The binder covers a mostly helical face of a halobacterial output domain-containing protein from Natronococcus. On this surface, valines, a leucine and a proline-rich loop form a nonpolar patch, bordered by tyrosines, lysines and acidic side chains.

Target sequence: MDPKFPIRRTEKDKSATVEVVKAVATIRDIPLEELPPLYYTIDTDALDTLVETKDNIIVRFEYQGFEVRVKPDEICLKEQ

Starting antibody Fv: VH: EVQLVESGGGLVQPGGSLRLSCAASGFTISSYAMTWVRQAPGKGLEWVSVIYPDGSTYYADSVKGRFTISRHNSKNTLFLQMNSLRAEDTAVYYCARDDRLYGMLVWGQGTTVTVSS VL: DIQMTQSPSSLSASVGDRVTITCRASQSVRYLLNWYQQKPGKAPKLLIFAADLLKTGAPSRFSGSGSGTDFTLTISSLQPEDFATYYCQQDYNPKSLTFGQGTKLEIK

Co-folded model of the target and the binder:
Amino acid sequence: MDPKFPIRRTEKDKSATVEVVKAVATIRDIPLEELPPLYYTIDTDALDTLVETKDNIIVRFEYQGFEVRVKPDEICLKEQ
Amino acid sequence: EVQLVESGGGLVQPGGSLRLSCAASGFTISSYAMTWVRQAPGKGLEWVSVIYPDGSTYYADSVKGRFTISRHNSKNTLFLQMNSLRAEDTAVYYCARDDRLYGMLVWGQGTTVTVSS
Amino acid sequence: DIQMTQSPSSLSASVGDRVTITCRASQSVRYLLNWYQQKPGKAPKLLIFAADLLKTGAPSRFSGSGSGTDFTLTISSLQPEDFATYYCQQDYNPKSLTFGQGTKLEIK
Repeated sequence: MDPKFPIRRTEKDKSATVEVVKAVATIRDIPLEELPPLYYTIDTDALDTLVETKDNIIVRFEYQGFEVRVKPDEICLKEQ
Repeated sequence: EVQLVESGGGLVQPGGSLRLSCAASGFTISSYAMTWVRQAPGKGLEWVSVIYPDGSTYYADSVKGRFTISRHNSKNTLFLQMNSLRAEDTAVYYCARDDRLYGMLVWGQGTTVTVSS
Repeated sequence: DIQMTQSPSSLSASVGDRVTITCRASQSVRYLLNWYQQKPGKAPKLLIFAADLLKTGAPSRFSGSGSGTDFTLTISSLQPEDFATYYCQQDYNPKSLTFGQGTKLEIK
């Protein structure tokens, strides 16, 4: 069974970028700044803008061994 | 281990030119935003220039048109070409790796540029 | 350019004091606000990133808060090694990575 880590987006002043990186760091039990910057994987400004301005959007990408799905109110990580 | 080492500072007359180098080790320079930050004697930090992985470059207004940031990827080295130097360019020049979300996480030790007659 | 204004420009305090330094941006930088510590003759070093995330290895007495235009660095109980100059810096505008003017923290 592939583990999934649904995380509700609760930090109103933080971006999806920050929440993805924090979630991965928490699961891996490593310092946040030891992860490769997310902007090497995806345009983080575009990710944040899409998720903040659209209601019915899912952005999917791969990062640090996870399939990441970002929605306005939720981030889901699936370990691969 | 990740390191940045600047070199090429020195004494130069107004109107002169100088090229600073920043040798990187422990990471691939072309994969990161690389920046120059300077500090005049007794003054605060002033951002000077940045080069991004895609090759785009930006400059502080105070140096625009006189300074050029560049890199040589096979040498893993960042450069700052400084032309038409002025007394107000006198400073310690730092190179730094900007990890965007994580700020300027890695700094060199600095190299000193003195512009004086 | 986004101007970053720190307050105060200098501060005298005693060991054990609670110290607060503020940084105001001329326009919103959202959460992309960093704090650096610099001691004389040394390169700056990152202390806090993303407004409130403490760099690993930095003392837990340091904390950051704020978003948008108004940010605060707090030292809960000042230690002798904390006497330094502190800078805020925004990373929101990728074309201009501006610093505040600095806050010099001195022994009273």

Heavy-chain residues carry the prefix H:, light-chain residues L:, and target residues none; numbering runs sequentially along each chain. Every structure and binding outcome here comes from computation, not experiment. Each variant is built on and compared with the incumbent, the best design so far, which stays in place unless outranked.

## Variant 1

H:Y32K, H:L101P, H:L105P and L:Y31S replace side chains resting on Tyr40, Val21, Glu33 and Val18, respectively. L:Tyr31 also lies against Lys14 and Ser15 and hydrogen-bonds to Ser15 and Asp48. Binding after these changes is predicted to be far weaker. No reliable complex emerges. Prolines may distort CDR-H3, although lost aromatic packing could matter as much.

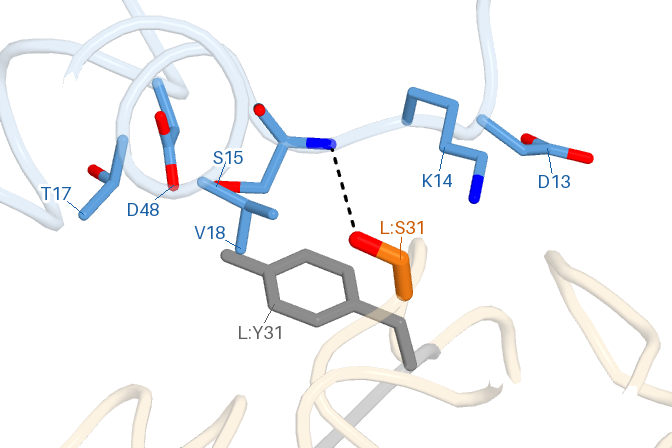
L:Y31S near Lys14, Ser15, Val18 and Asp48, with the old side chain gray, the new one orange and target residues blue. The close-ups each come from a single predicted structure, whose polar contacts are dashed; the description keeps to bonds found in a majority of the models.

## Variant 2

H:S31N alters a residue that grazes Tyr40. H:Y102L removes a CDR-H3 ring that packs against Val21, Leu32, Glu33 and Pro37 and hydrogen-bonds to the backbone of Leu32 and Leu35. The expected effect on affinity is strongly detrimental. The binder's placement becomes uncertain. Leucine is nonpolar but lacks tyrosine's reach and hydroxyl, making it the likelier cause.

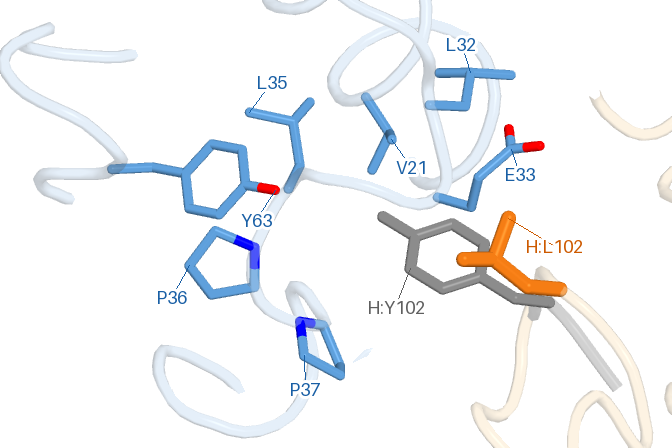
H:Y102L beside Val21, Leu32, Leu35 and Pro37.

## Variant 3

H:L101F enlarges the side chain on Val21, and L:K55L alters one that brushes Glu33. L:T56A removes a CDR-L2 threonine that meets Pro31 and hydrogen-bonds to Glu33. In the model, this variant looks like a large step backward. No dependable pose remains. Phenylalanine may crowd the helix, while the light-chain changes strip polar groups from around Glu33.

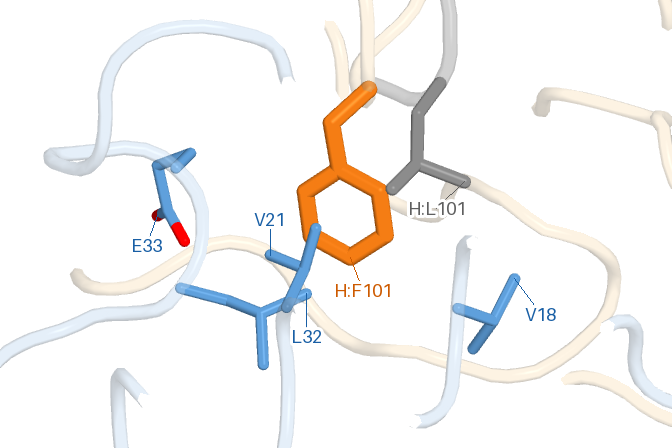
H:L101F, laid onto the earlier design's pose, near Val18, Val21, Leu32 and Glu33.

## Variant 4

H:Y32I replaces the CDR-H1 ring on Tyr40, and H:Y102G removes the one between Val21 and Pro37. The pair leaves the predicted hold on the target much looser. The complex is poorly defined. Glycine would vacate the nonpolar patch and make the loop more flexible.

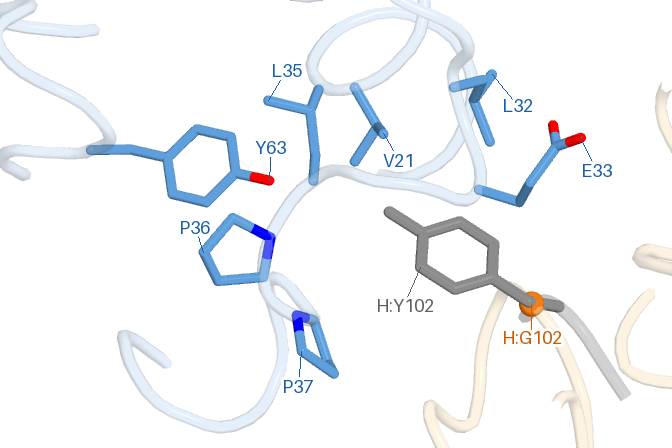
H:Y102G near Val21, Leu32, Leu35 and Pro37.

## Variant 5

H:Y102L returns with L:Y31F, so both the tyrosine bonded to the Leu32 and Leu35 backbone and the one bonded to Ser15 and Asp48 lose their hydroxyls. Relative to the incumbent, this makes a far poorer predicted binder. Its position is unresolved, which suggests that nonpolar bulk alone is insufficient at one or both sites.

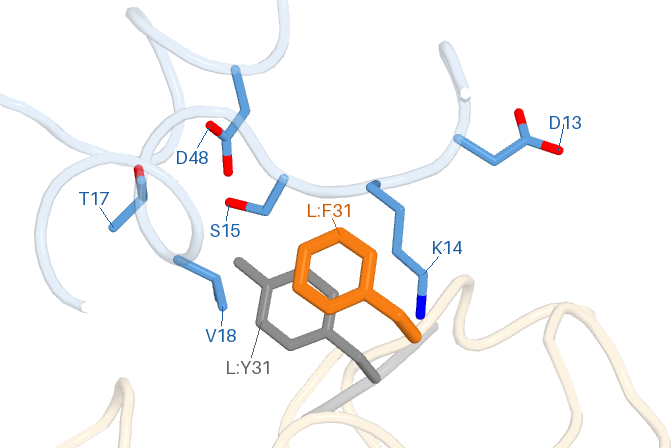
L:Y31F near Ser15, Val18 and Asp48.

## Variant 6

H:R100Y replaces an arginine that lies on Tyr39 and pairs with Asp45, and L:R30G removes one paired with Glu52. L:F49Q and L:K55R alter residues that pack against and graze Glu33, respectively. Computed binding afterward is far weaker. No credible arrangement is found, plausibly because the salt bridges to the target's acidic edge are gone.

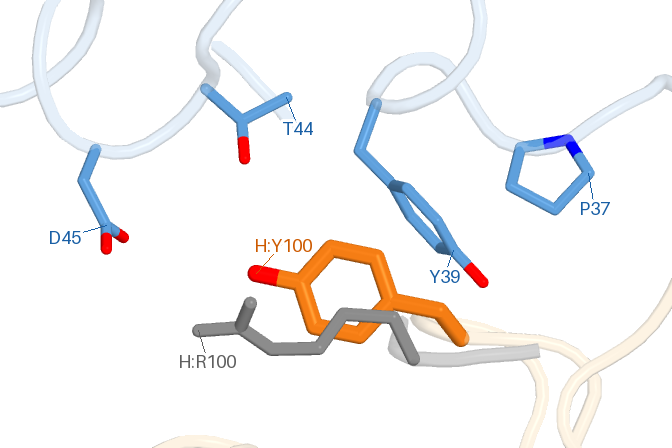
H:R100Y beside Pro37, Tyr39 and Asp45.

## Variant 7

H:A33V enlarges a residue just reaching Tyr39, while H:Y102I replaces the ring on Leu32 and Pro37. The predicted effect on affinity is severely detrimental. The model settles on no clear binding mode. Isoleucine branches close to the backbone and, like leucine, has no side-chain donor for the target's carbonyls.

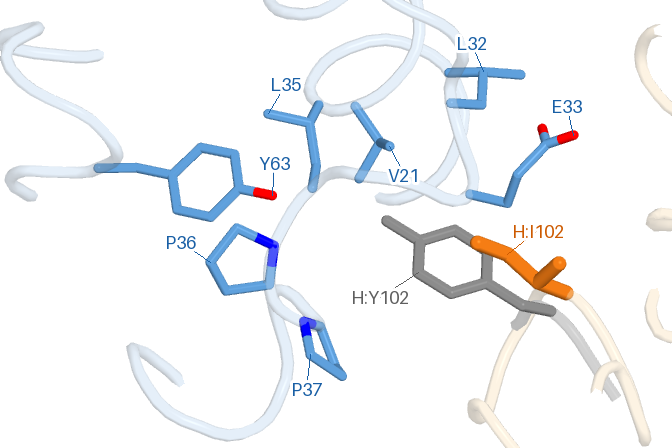
H:Y102I beside Val21, Leu32, Leu35 and Pro37.

## Variant 8

H:R100N and H:L101F alter CDR-H3 neighbors, the first contacting Tyr39 and Asp45, the second Val21. The variant looks like a major setback in the prediction. Its contacts cannot be assigned. Asparagine is too short and neutral to reproduce the salt bridge, though crowding by phenylalanine is another possible cause.

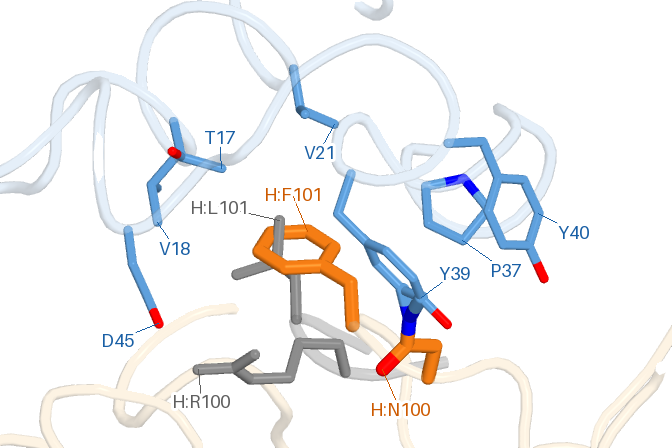
H:L101F and H:R100N near Val18, Val21, Tyr39 and Asp45.

## Variant 9

H:Y32L replaces the ring on Tyr40, L:Y31F drops the hydroxyl serving Ser15 and Asp48, and L:L53P alters a leucine skimming Lys22 and Leu32. These leave the modelled grip far looser. No trustworthy pose results. Proline may bend CDR-L2, but the lost polar and aromatic contacts could also be responsible.

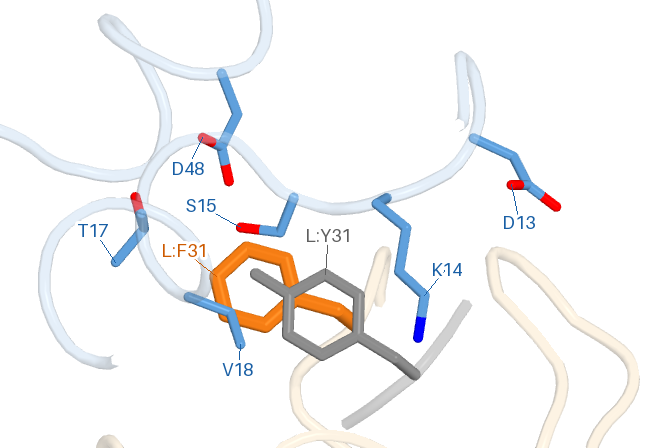
L:Y31F beside Lys14, Ser15, Val18 and Asp48.

## Variant 10

H:R100H and L:R30D replace the partners of Asp45 and Glu52. H:Y102V and L:Y31L replace the tyrosines on Pro37 and Val18. Compared with the incumbent, the variant is expected to be a much poorer binder. The docking is indeterminate. Besides shedding both rings, it probably sets an aspartate against Glu52, turning attraction into repulsion.

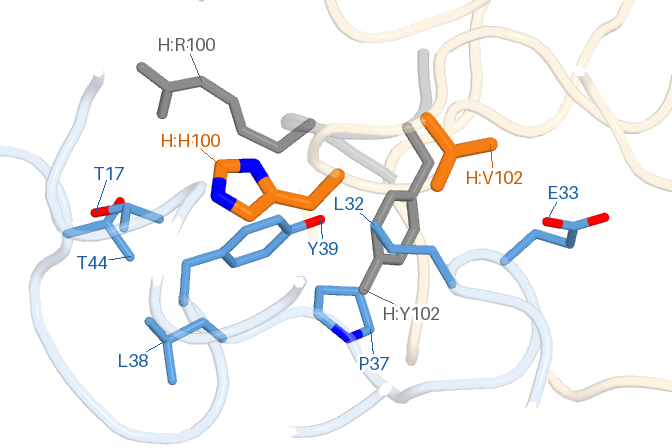
H:Y102V and H:R100H near Leu32, Glu33, Pro37 and Tyr39.

## Variant 11

H:A33M and L:L53Y enlarge residues with only glancing contacts, the first with Tyr39, the second with Lys22 and Leu32. Predicted binding after these changes is stronger, and the variant becomes the incumbent. H:Met33 merely brushes Tyr40, whereas L:Tyr53 packs against Lys22 and Leu32. The ring is the likelier contributor, since its flat face suits both leucine and the hydrocarbon stem of lysine.

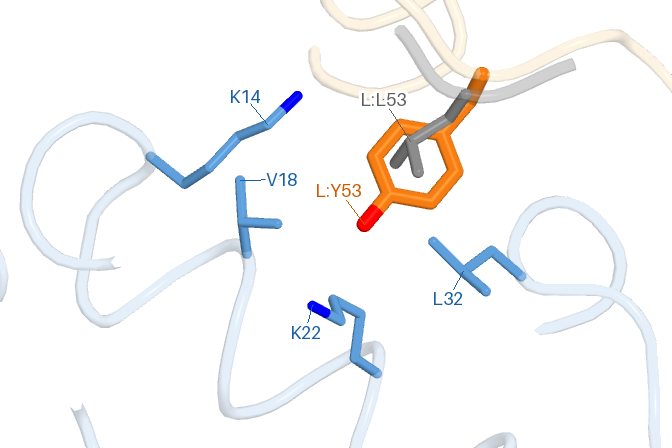
L:L53Y beside Lys22 and Leu32.

## Variant 12

H:D99V replaces an aspartate lying on Pro37, and L:L32Y a leucine with no consistent target contact. L:T56S trims the threonine that meets Pro31 and hydrogen-bonds to Glu33. The computed effect on affinity is beneficial, and all three changes carry forward.

H:Val99 stays on Pro37, L:Ser56 preserves threonine's contacts, and L:Tyr32 grazes Thr17, Asp45 and Asp48. Elsewhere, H:Leu101 shifts from Val21 to Val18, H:Tyr32 leaves Pro37 and Tyr40, and salt bridges join L:Arg30 to Asp48 and L:Asp52 to Lys22. Valine may suit proline better than a carboxylate does, but the gain belongs to the set.

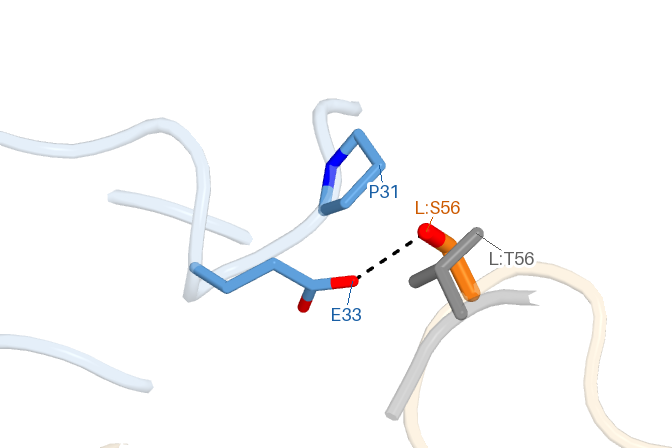
L:T56S beside Pro31 and Glu33.

## Variant 13

H:S31G alters a residue whose backbone now bonds to Tyr40. H:Y102L removes the ring on Leu32, Glu33 and Pro37, with its bond to Leu35, and L:R30A removes the partner of Asp48 and Glu52. By prediction, this looks like a long step backward. A well-defined complex is lost, suggesting that the recent gains cannot compensate for these side chains.

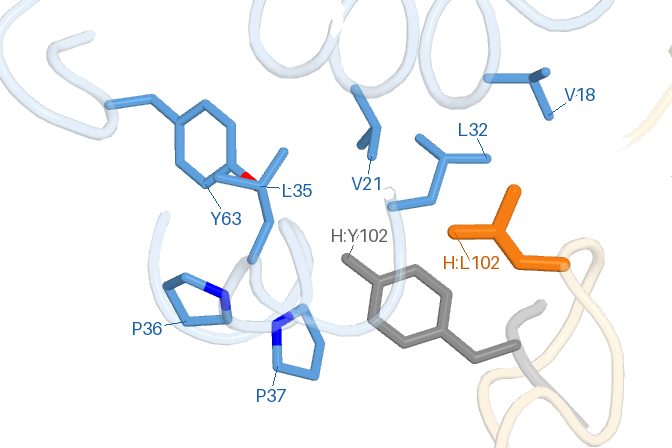
H:Y102L near Leu32, Leu35 and Pro37.

## Variant 14

L:R30N replaces the arginine paired with Asp48 and Glu52, L:Y31P the ring on Lys14, Ser15 and Val18, and L:F49W the framework ring on Leu32 and Glu33. They leave the predicted hold much looser than the incumbent's.

L:Asn30 hydrogen-bonds to the Asp13 backbone, L:Pro31 loses Lys14, and L:Trp49 keeps only Leu32. H:Tyr102 trades Leu32 for Val21. New links from L:Asp52 to Lys14 and L:Ser67 to Asp13 apparently cannot offset the lost salt bridges and packing.

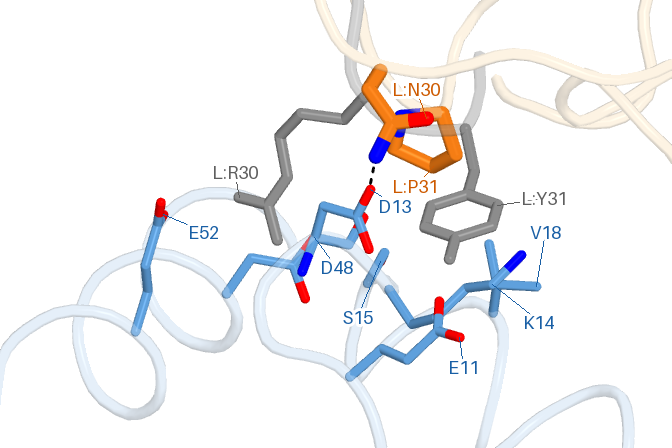
L:Y31P and L:R30N near Asp13, Val18, Asp48 and Glu52.

## Variant 15

L:Y31D replaces the ring on Lys14, Ser15 and Val18, and L:F49M the one on Leu32 and Glu33. L:Y53W enlarges a tyrosine that covers Lys22 and Leu32 and bonds to the latter's backbone. L:S56Q lengthens the serine at Pro31 and Glu33. Relative to the incumbent, this makes a better predicted binder, which takes its place.

L:Asp31 contacts Lys14 and Val18 and hydrogen-bonds to the Ser15 backbone. L:Trp53 gives up tyrosine's bond but extends to Ala25, and L:Met49 retains the old packing. L:Gln56 keeps Pro31 and its backbone bond to Glu33, without the side-chain bond. L:Tyr32 gains Val18, the L:Ala50 backbone bonds to Lys22, and L:Arg30 exchanges Asp48 for packing on Asp13. Broader helix coverage and an acid near Lys14 are plausible benefits, though neither is tested alone.

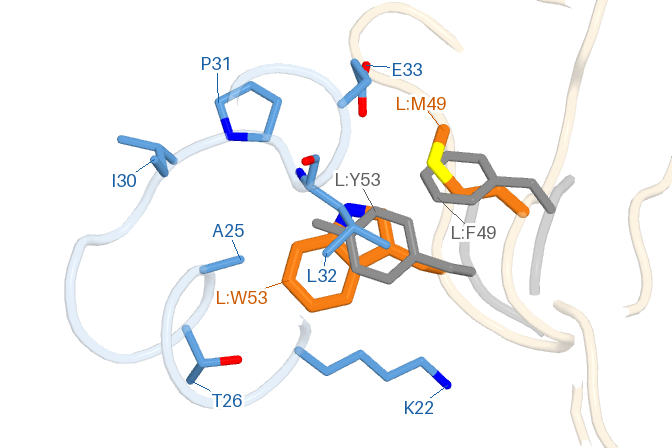
L:Y53W and L:F49M beside Lys22, Ala25, Leu32 and Glu33.

## Variant 16

H:L105S shortens the leucine on Glu33, and L:R30K replaces the arginine that touches Asp13 and pairs with Glu52. Binding is predicted to be about the same, so neither change is kept. H:Ser105 loses steady contact, L:Lys30 maintains the salt bridge and the Asp13 contact, and L:Ser28 gains a hydrogen bond to Asp13. Positive charge seems to matter more here than arginine's shape.

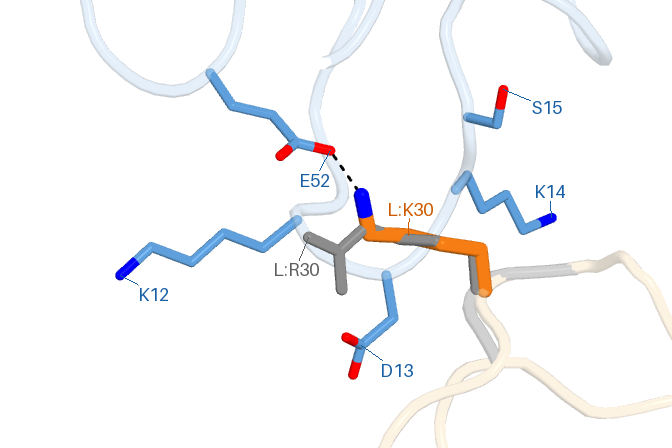
L:R30K near Asp13 and Glu52.

## Variant 17

L:D31Y and L:W53L restore starting residues, replacing the aspartate at Lys14, Ser15 and Val18 and the tryptophan on Lys22, Ala25 and Leu32. L:K55R alters the lysine grazing Glu33. The expected effect on affinity is sharply detrimental.

L:Tyr31 bonds to Asp48 but loses Lys14, L:Leu53 falls short of Ala25, and L:Arg55 remains marginal. H:Tyr102 gains Val21, but the contacts that L:Arg30, L:Tyr32 and L:Ala50 acquired in variant 15 disappear. This supports a role for L:Asp31, L:Trp53 or both.

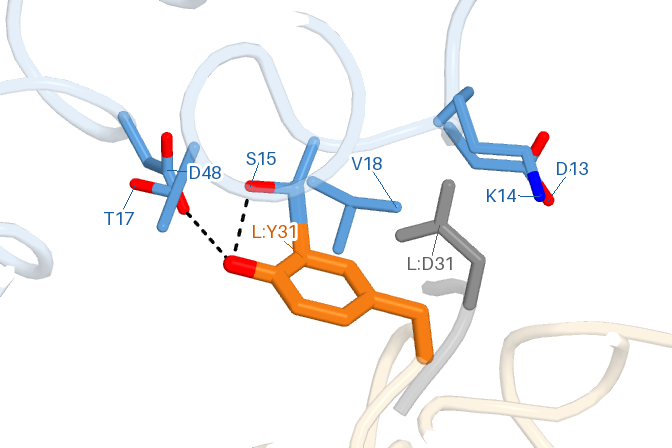
L:D31Y near Lys14, Ser15, Val18 and Asp48.

## Variant 18

H:L105N replaces the leucine on Glu33, and L:Q56N shortens the glutamine that meets Pro31 and bonds through its backbone to Glu33. The modelled variant looks like a step backward. L:Asn56 retains those contacts, H:Asn105 loses its own, and L:Arg30 sits near the like-charged Arg9. Repulsion may contribute, but because variant 16 tolerates losing the same leucine, the contacts do not clearly explain the decline.

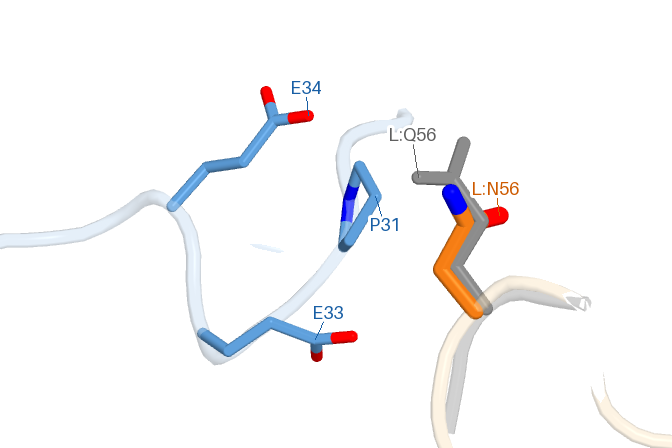
L:Q56N beside Pro31, Glu33 and Glu34.

## What the predictions favor

The best design is variant 15, with a confidently modelled interface and far better predicted binding than the start. It carries H:A33M, H:D99V, L:Y31D, L:L32Y, L:F49M, L:L53W and L:T56Q.

Final sequence: VH: EVQLVESGGGLVQPGGSLRLSCAASGFTISSYMMTWVRQAPGKGLEWVSVIYPDGSTYYADSVKGRFTISRHNSKNTLFLQMNSLRAEDTAVYYCARDVRLYGMLVWGQGTTVTVSS VL: DIQMTQSPSSLSASVGDRVTITCRASQSVRDYLNWYQQKPGKAPKLLIMAADWLKQGAPSRFSGSGSGTDFTLTISSLQPEDFATYYCQQDYNPKSLTFGQGTKLEIK

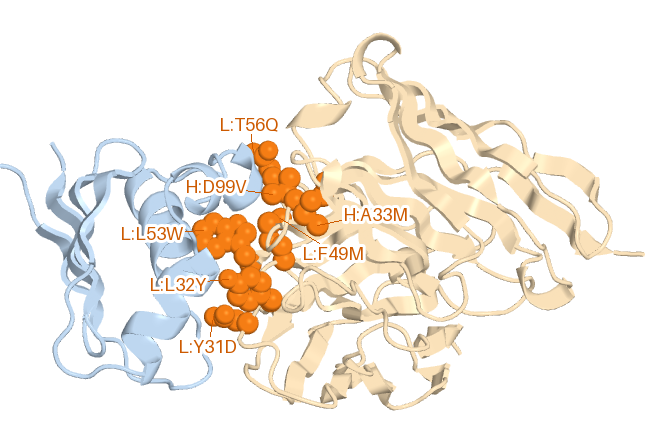
The whole final complex, with the target pale blue, the binder pale orange and side chains that differ from the start as orange spheres.

Because every change comes with others, preferences at single positions are inferences. At the center, the predictions favor H:Tyr102, whose ring covers Leu32, Glu33 and Pro37 while bonding to the Leu35 backbone. Around it they favor nonpolar packing: H:Val99 on Pro37 and Tyr39, H:Leu101 and L:Tyr32 on Val18, L:Met49 on Leu32, and a large aromatic such as L:Trp53 across Lys22, Ala25 and Leu32.

At the rim they favor complementary charge: H:Arg100 for Asp45, arginine or lysine at L:30 for Glu52, L:Asp52 for Lys14 and Lys22, and L:Asp31 beside Lys14 and Ser15. L:56 meets Glu33 through its backbone and accommodates threonine, serine or glutamine.

The predictions disfavor aliphatic residues or glycine at H:102, phenylalanine at H:101, prolines introduced into the contact loops, and loss of positive charge at H:100 or L:30.